# A minibinder for the N-terminal strand of a GCN5 family acetyltransferase

An arginine sat at the centre of this site, offering a partner both its strand backbone and its long, charged side chain. It belonged to the target, a GCN5 family acetyltransferase from Vibrionaceae. All structures and binding outcomes described here were computed rather than measured.

Target sequence: MKSVMRLETPRLILRQLNENDATFVNALYNTEGFLTFVGDKNIRSDIDAAVYLRSTLLPMYKQPYMGLLAVEEKVTGKPVGICGLIKRDTLDDIDLGYGFFPEYQGNGFGKEAAEAMLDIARKTLAVSQVVAITHPTNSKSLKLLDNLGFQFQGQKADDPELVLLQLTF

Starting minibinder, 78 residues: MQKDYNVTIYNEPLPNGEAELVILLEGKEIERGPAIPMTEEEILKIVLRVRVKYFGDTTVFYYFAEGKTGILNVVFSQ

Predicted structure:
């Protein structure tokens, strides 16, 4: 049996990505928001997306409770975005990551998914804080982080084009 | 205020070489039955049954199952 993580909220299922999600990743990572704020990962086909899954996304699951999860809407069974906790070797704190297709923004899915992940960080991982990193012009991300209770901390020291926010429990 | 409940699910080995499914709620045994294969599909069937029977079909839950441990801890939040 491999390691597996799953979470269900009132409207959403959060599950680990797998190689069968290549079409979803290809579509999501080529949205205007991802290209502008996450960066172009050179995903030009479902094959490229499968490579990105194997090299970058799936390895995160080796750490318990870590990694970007597919967010599915229960009523349709369709994946609508990603959300999860990321542990980077270069950071002391866990960071919150997320991104959704434009047509699924503005209906509370981001907040619902993120709150569920933050509860895991607070209660199960028992960390004292979580951080988030975003562009200062990404107004939708900043609004979501404000609604979640994140506080602005300043520019990211090693990349001043980004801002750092923190949620303390 | 949201309260968490820990549910533990595992196959308990028996002296005769067989095993039994055991389910603990907050450390107290609430079910015992025939052993199950600990596959993703069978785990989810058990978790959903436990949710409906003991919590409610809208209760938030999550789990992380380590590959070779054979013991599953599920958190149900109400």

That arginine was target R6. The binder's fourth strand paired with the target's strand, with F61, Y63 and A65 making backbone hydrogen bonds to target E8, R6 and V4, respectively. The binder's first helix lay against the same segment, while Y62 and D4 reached a target helix carrying I120, K123 and T124. Below, residues belong to the binder unless assigned to the target, and the baseline is the best design at that point.

## Step 1: V52K/V60P

V52, on the first helix, had no lasting contact with the target, while V60, in the loop before the pairing strand, rested against target T9. With V52K/V60P, predicted binding went up, and the variant became the baseline.

K52 found no steady partner, P60 only grazed target E8 and P10, and F64 lost contact with target M5. Proline may have stiffened the approach to the strand, or lysine may have suited the helix better, but their effects were not separated.

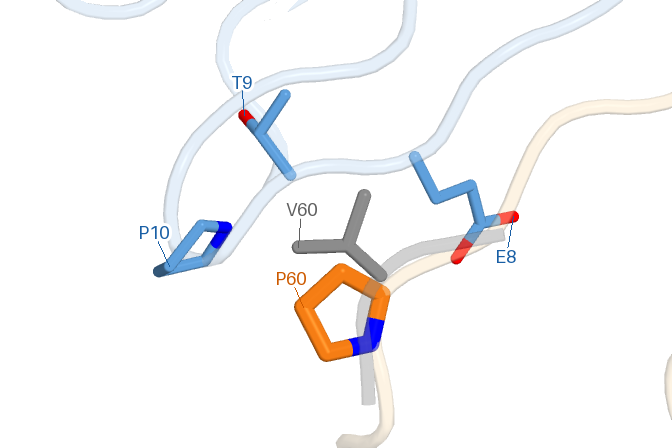
V60P beside target E8, T9 and P10, with the old side chain gray, the new one orange and target residues blue. Dashes in these pictures mark polar contacts in a single prediction; the description keeps to bonds found in a majority of the models.

## Step 2: P60I/F64L

P60 brushed target E8 and P10, and F64, on the pairing strand, nestled against target S3, P64 and Y65. P60I/F64L yielded a far looser binder in the prediction and was dropped. The variant could not be placed reliably on the target. Losing proline's rigidity, the aromatic ring or both may have been responsible.

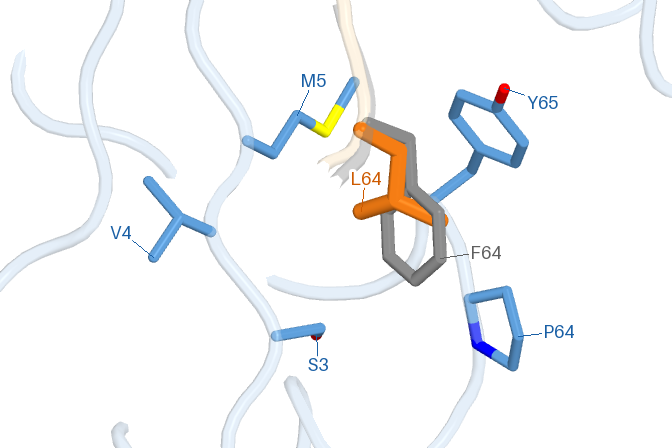
F64L with target S3, V4, M5, P64 and Y65.

## Step 3: F64L/K68L

F64 lay against target S3, P64 and Y65, and the loop residue K68 just reached target M1. F64L/K68L amounted to a neutral change in computed binding, so the baseline stood.

L64 touched target M5, P64 and Y65, and L68 settled against target M1, but G67 lost its backbone hydrogen bond to target S3. Gains and losses may have cancelled. Since leucine was tolerated here, suspicion for step 2 shifted toward P60I.

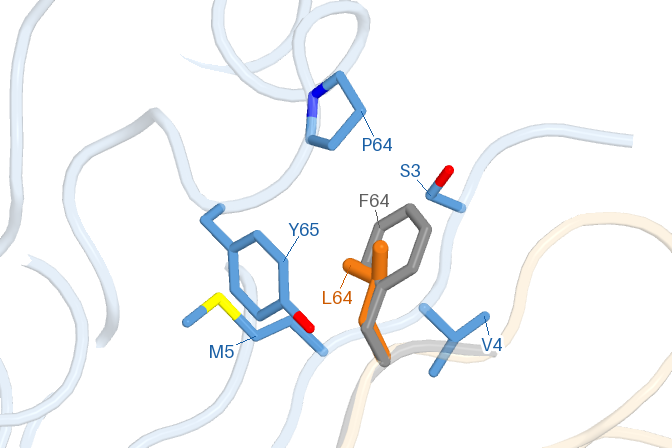
F64L among target S3, V4, M5, P64 and Y65.

## Step 4: Q2D

Q2, in the binder's N-terminal loop, lightly touched target K123. Given Q2D, the binder was expected to bind worse, and glutamine stayed. Although an acid might have paired with that lysine, D2 held no steady contact, and Y62 lost its packing against target T124. The substitution may have unsettled the fit along the target helix.

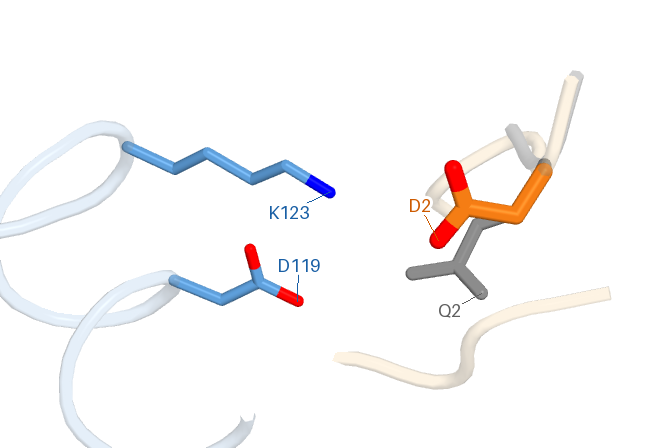
Q2D with target D119 and K123.

## Step 5: D4Y/E40V

D4, on the first strand, lay against target K123 in a salt bridge, and E40, on the helix, leaned on target V4. Applied to the baseline, D4Y/E40V strongly disfavored modelled binding and was set aside. No trustworthy pose emerged. Removing two acids near target lysines may have been costly, but neither substitution could be blamed alone.

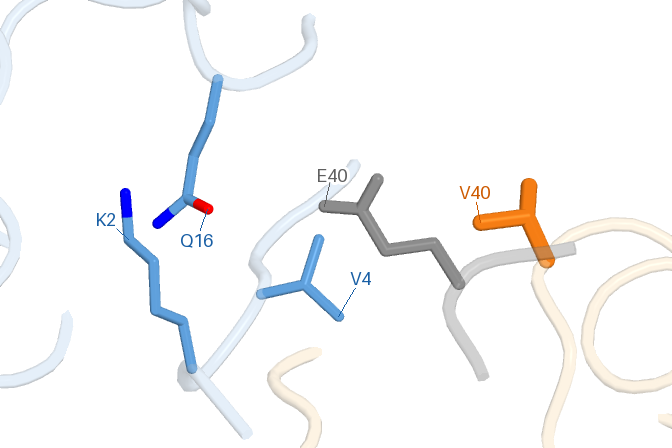
E40V with target K2, V4 and Q16.

## Step 6: L44F

L44 projected from the helix onto target R6. With L44F, predicted binding fell sharply, and leucine was retained.

F44 still lay against the arginine, and G67 gained a backbone hydrogen bond with target M1, so the contacts did not explain the loss. Aromatic rings often stack well on arginine, but this one may have been too bulky for the space.

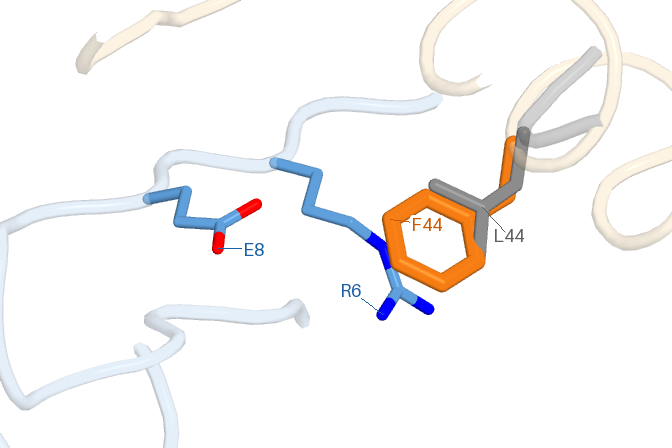
L44F beside target R6 and E8.

## Step 7: M38Y/L44E

M38, in the loop before the helix, contacted target M1, while L44 covered target R6. M38Y/L44E produced a much weaker predicted binder and was not kept. With no dependable pose, the cause could have been the larger ring, the new charge or their combination.

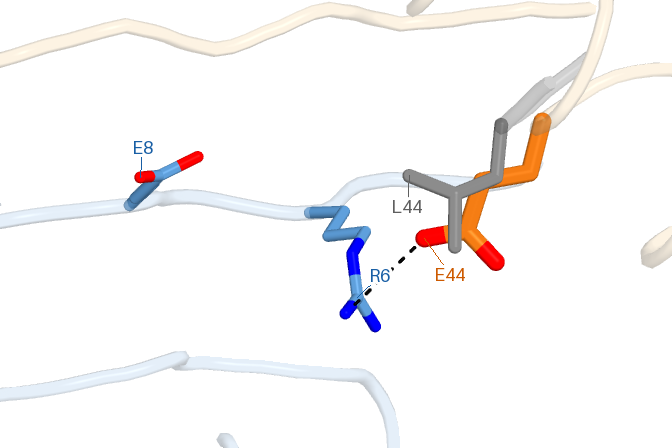
L44E with target R6 and E8.

## Step 8: L48F

L48, a helical turn beyond L44, skimmed target E8. L48F was a large downgrade to computed binding and was discarded. The binder could not be positioned with confidence. My reading was that a rigid ring crowded either the interface or the binder's own fold, however light the original contact.

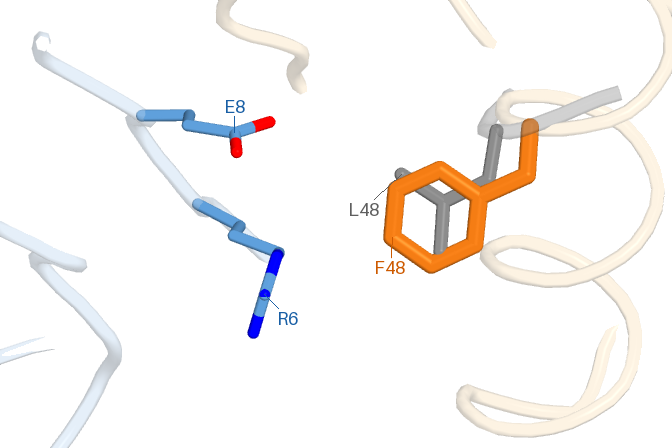
L48F with target R6 and E8.

## Step 9: S77K

S77, on the fifth strand, made no persistent contact with the target. Given S77K, the binder was predicted to bind far better, and this became the baseline.

K77 formed a salt bridge with target D119. Two like-charge approaches came with it, K77 near target K123 and D4 near target D119. Lysine's reach to an acid that serine had left unpaired apparently outweighed both.

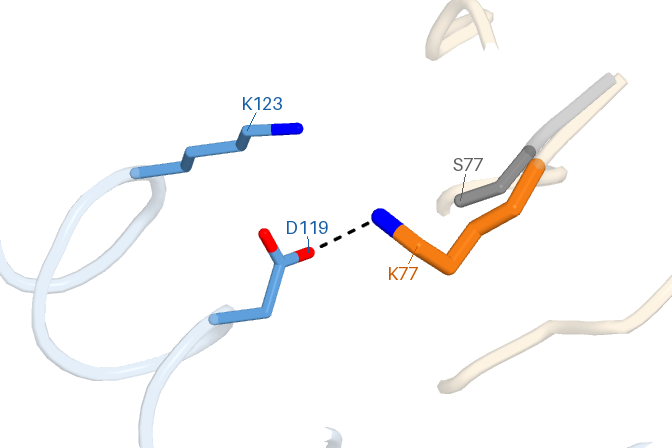
S77K beside target D119 and K123.

## Step 10: Y63S

Y63, in the middle of the pairing strand, held target R6 through both a backbone hydrogen bond and side-chain packing. Y63S heavily disfavored predicted binding, so tyrosine remained. No reliable pose was found. Serine can make the same backbone bond, which suggested that the ring mattered, by covering the arginine or stabilizing the strand.

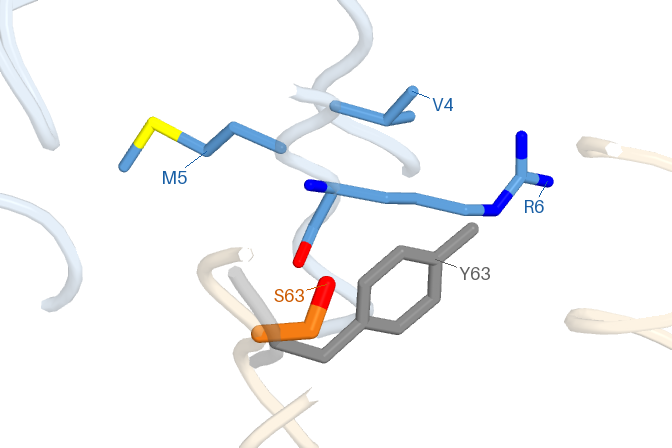
Y63S, laid onto the earlier design's pose, with target V4, M5 and R6.

## Step 11: M38Y

M38 rested against target M1 at the end of the site. With M38Y alone, modelled binding stayed about where it was, and methionine was kept. Y38 touched the same residue, and I43 also made contact with it. A flexible chain terminus could probably accommodate either large side chain.

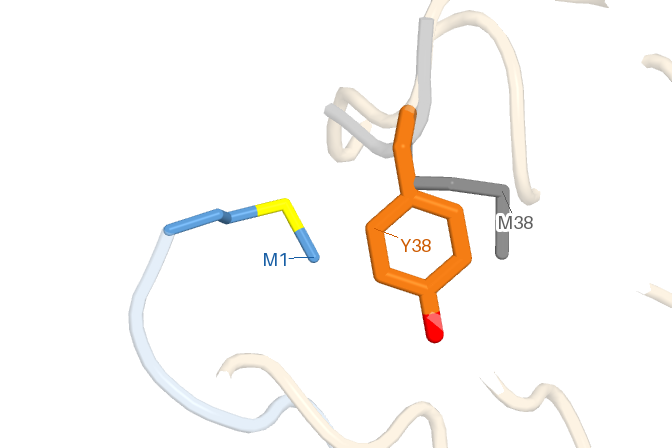
M38Y beside target M1.

## Step 12: E66R/K77I

E66, at the end of the pairing strand, grazed target S3, and K77 bridged to target D119 close to target K123. E66R/K77I yielded a far looser binder in the model and was rejected. The pose was uncertain. Given step 9, losing the salt bridge was a plausible cause, although the arginine may have contributed.

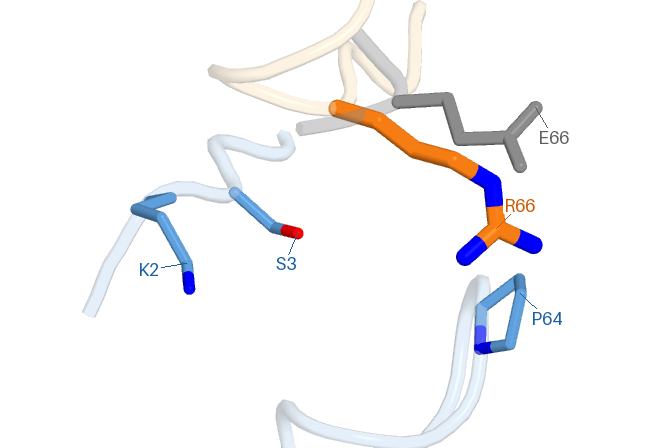
E66R with target K2, S3 and P64.

## Step 13: E40Y/P60K

E40 lay against target V4, and P60 lightly touched target E8, T9 and P10. E40Y/P60K was a severe downgrade to predicted binding and went no further. As in step 5, a pair that replaced E40 left no credible pose, but neither pair isolated that position.

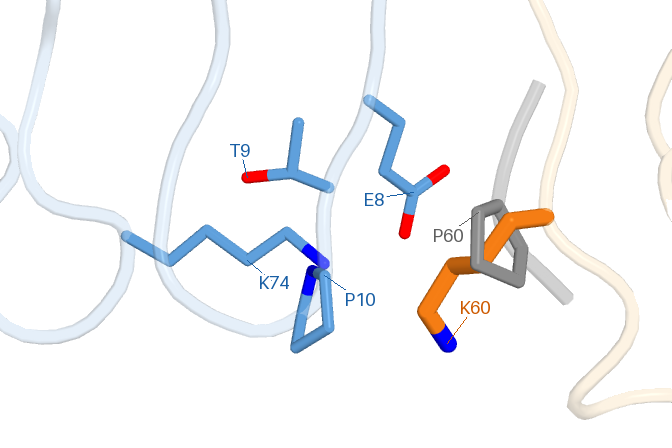
P60K with target E8, T9, P10 and K74.

## Step 14: P60K

Here P60, with its glancing contacts to target E8, T9 and P10, was changed alone. Given P60K, the binder was expected to bind far worse, and proline stayed.

K60 pressed against target E8 and T9 but came near target K74. F61 lost its packing against target E8, and K77 was no longer close to target K123. Repulsion at position 60 and a looser loop were plausible causes, and P60K could have accounted for step 13 by itself.

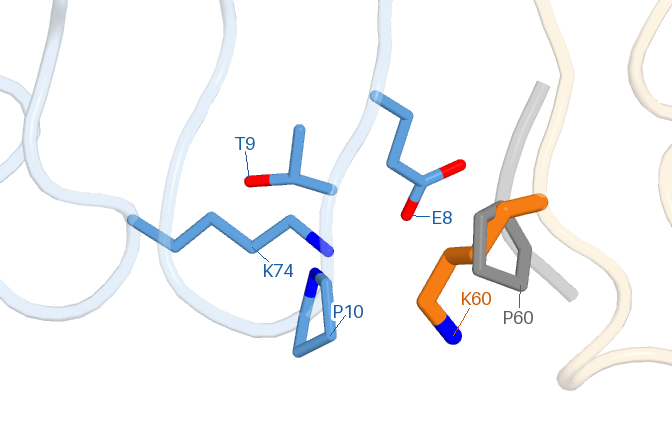
P60K beside target E8, T9, P10 and K74.

## Step 15: D4W/E66D

D4 formed a salt bridge with target K123 but also sat near the acidic target D119, while E66 brushed target S3. Applied to the baseline, D4W/E66D favored computed binding, and both substitutions were carried forward.

W4 lay across target D119 and K123, whereas D66 only grazed target M1 and S3. Y62 gained packing with target Y65 and D119, Y63 gained packing with target V4, and K77 was no longer near target K123. Trading mixed charge interactions for a broad ring seemed the likelier explanation, though D4W was never tested alone.

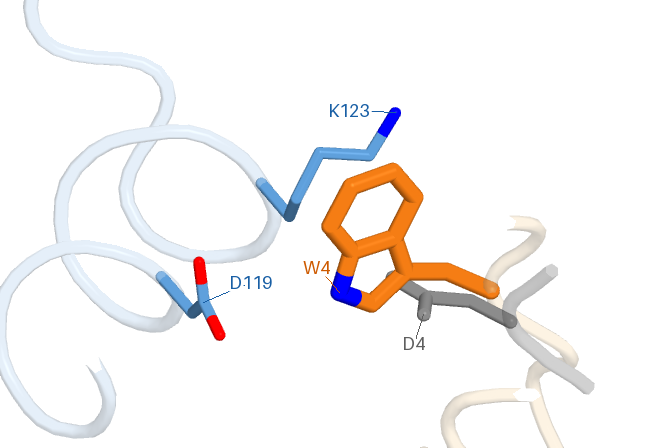
D4W beside target D119 and K123.

## Step 16: L44E

L44 still rested on target R6. With L44E, predicted binding was essentially unchanged, and leucine was kept.

E44 made a salt bridge with the arginine, while Y63 lost packing against target V4 and M5, perhaps an even trade. Both substitutions from step 7 had now been neutral separately, so that loss may have reflected their combination or the earlier baseline.

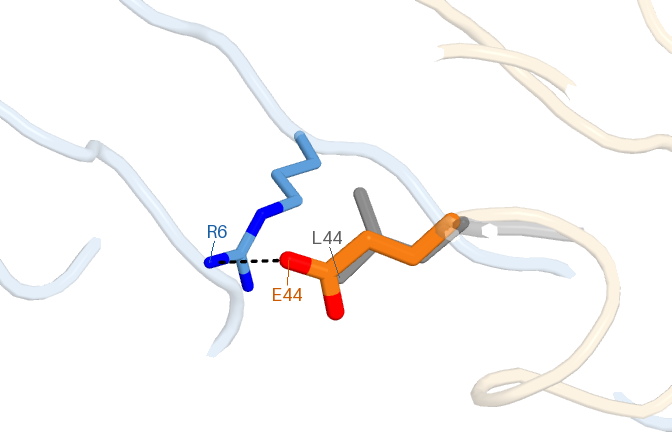
L44E beside target R6.

## The final design and what the target wants

The best design came from step 15 and carried D4W/V52K/V60P/E66D/S77K. Its predicted binding was far better than that of the start, and its interface was modelled with confidence.

Final sequence: MQKWYNVTIYNEPLPNGEAELVILLEGKEIERGPAIPMTEEEILKIVLRVRKKYFGDTTPFYYFADGKTGILNVVFKQ

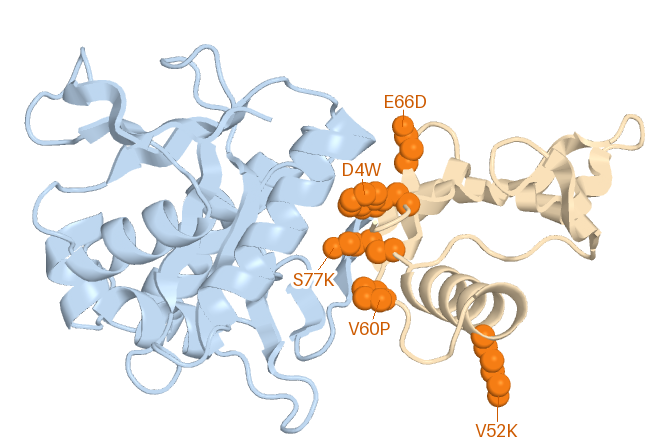
The final complex, with the target pale blue, the binder pale orange and side chains that differ from the start as orange spheres.

The predictions favored an aromatic-rich strand, F61 through A65, paired with target V4, R6 and E8. Y63 covered target R6, and Y62 reached target L7, Y65 and I120 while hydrogen bonding to target T124. The binder's helix supported this pairing, with R51 bridging to target E8 and either leucine or glutamate at position 44 meeting target R6.

At the target helix, the clearest preference was for lysine at 77 opposite target D119. Tryptophan at 4 and proline at 60 were also favored, each having arrived as part of a pair. Position 38 accepted methionine or tyrosine, and position 64 accepted leucine alongside K68L.

The predictions argued against phenylalanine at 44 or 48, serine at 63, lysine at 60 and, less severely, aspartate at 2.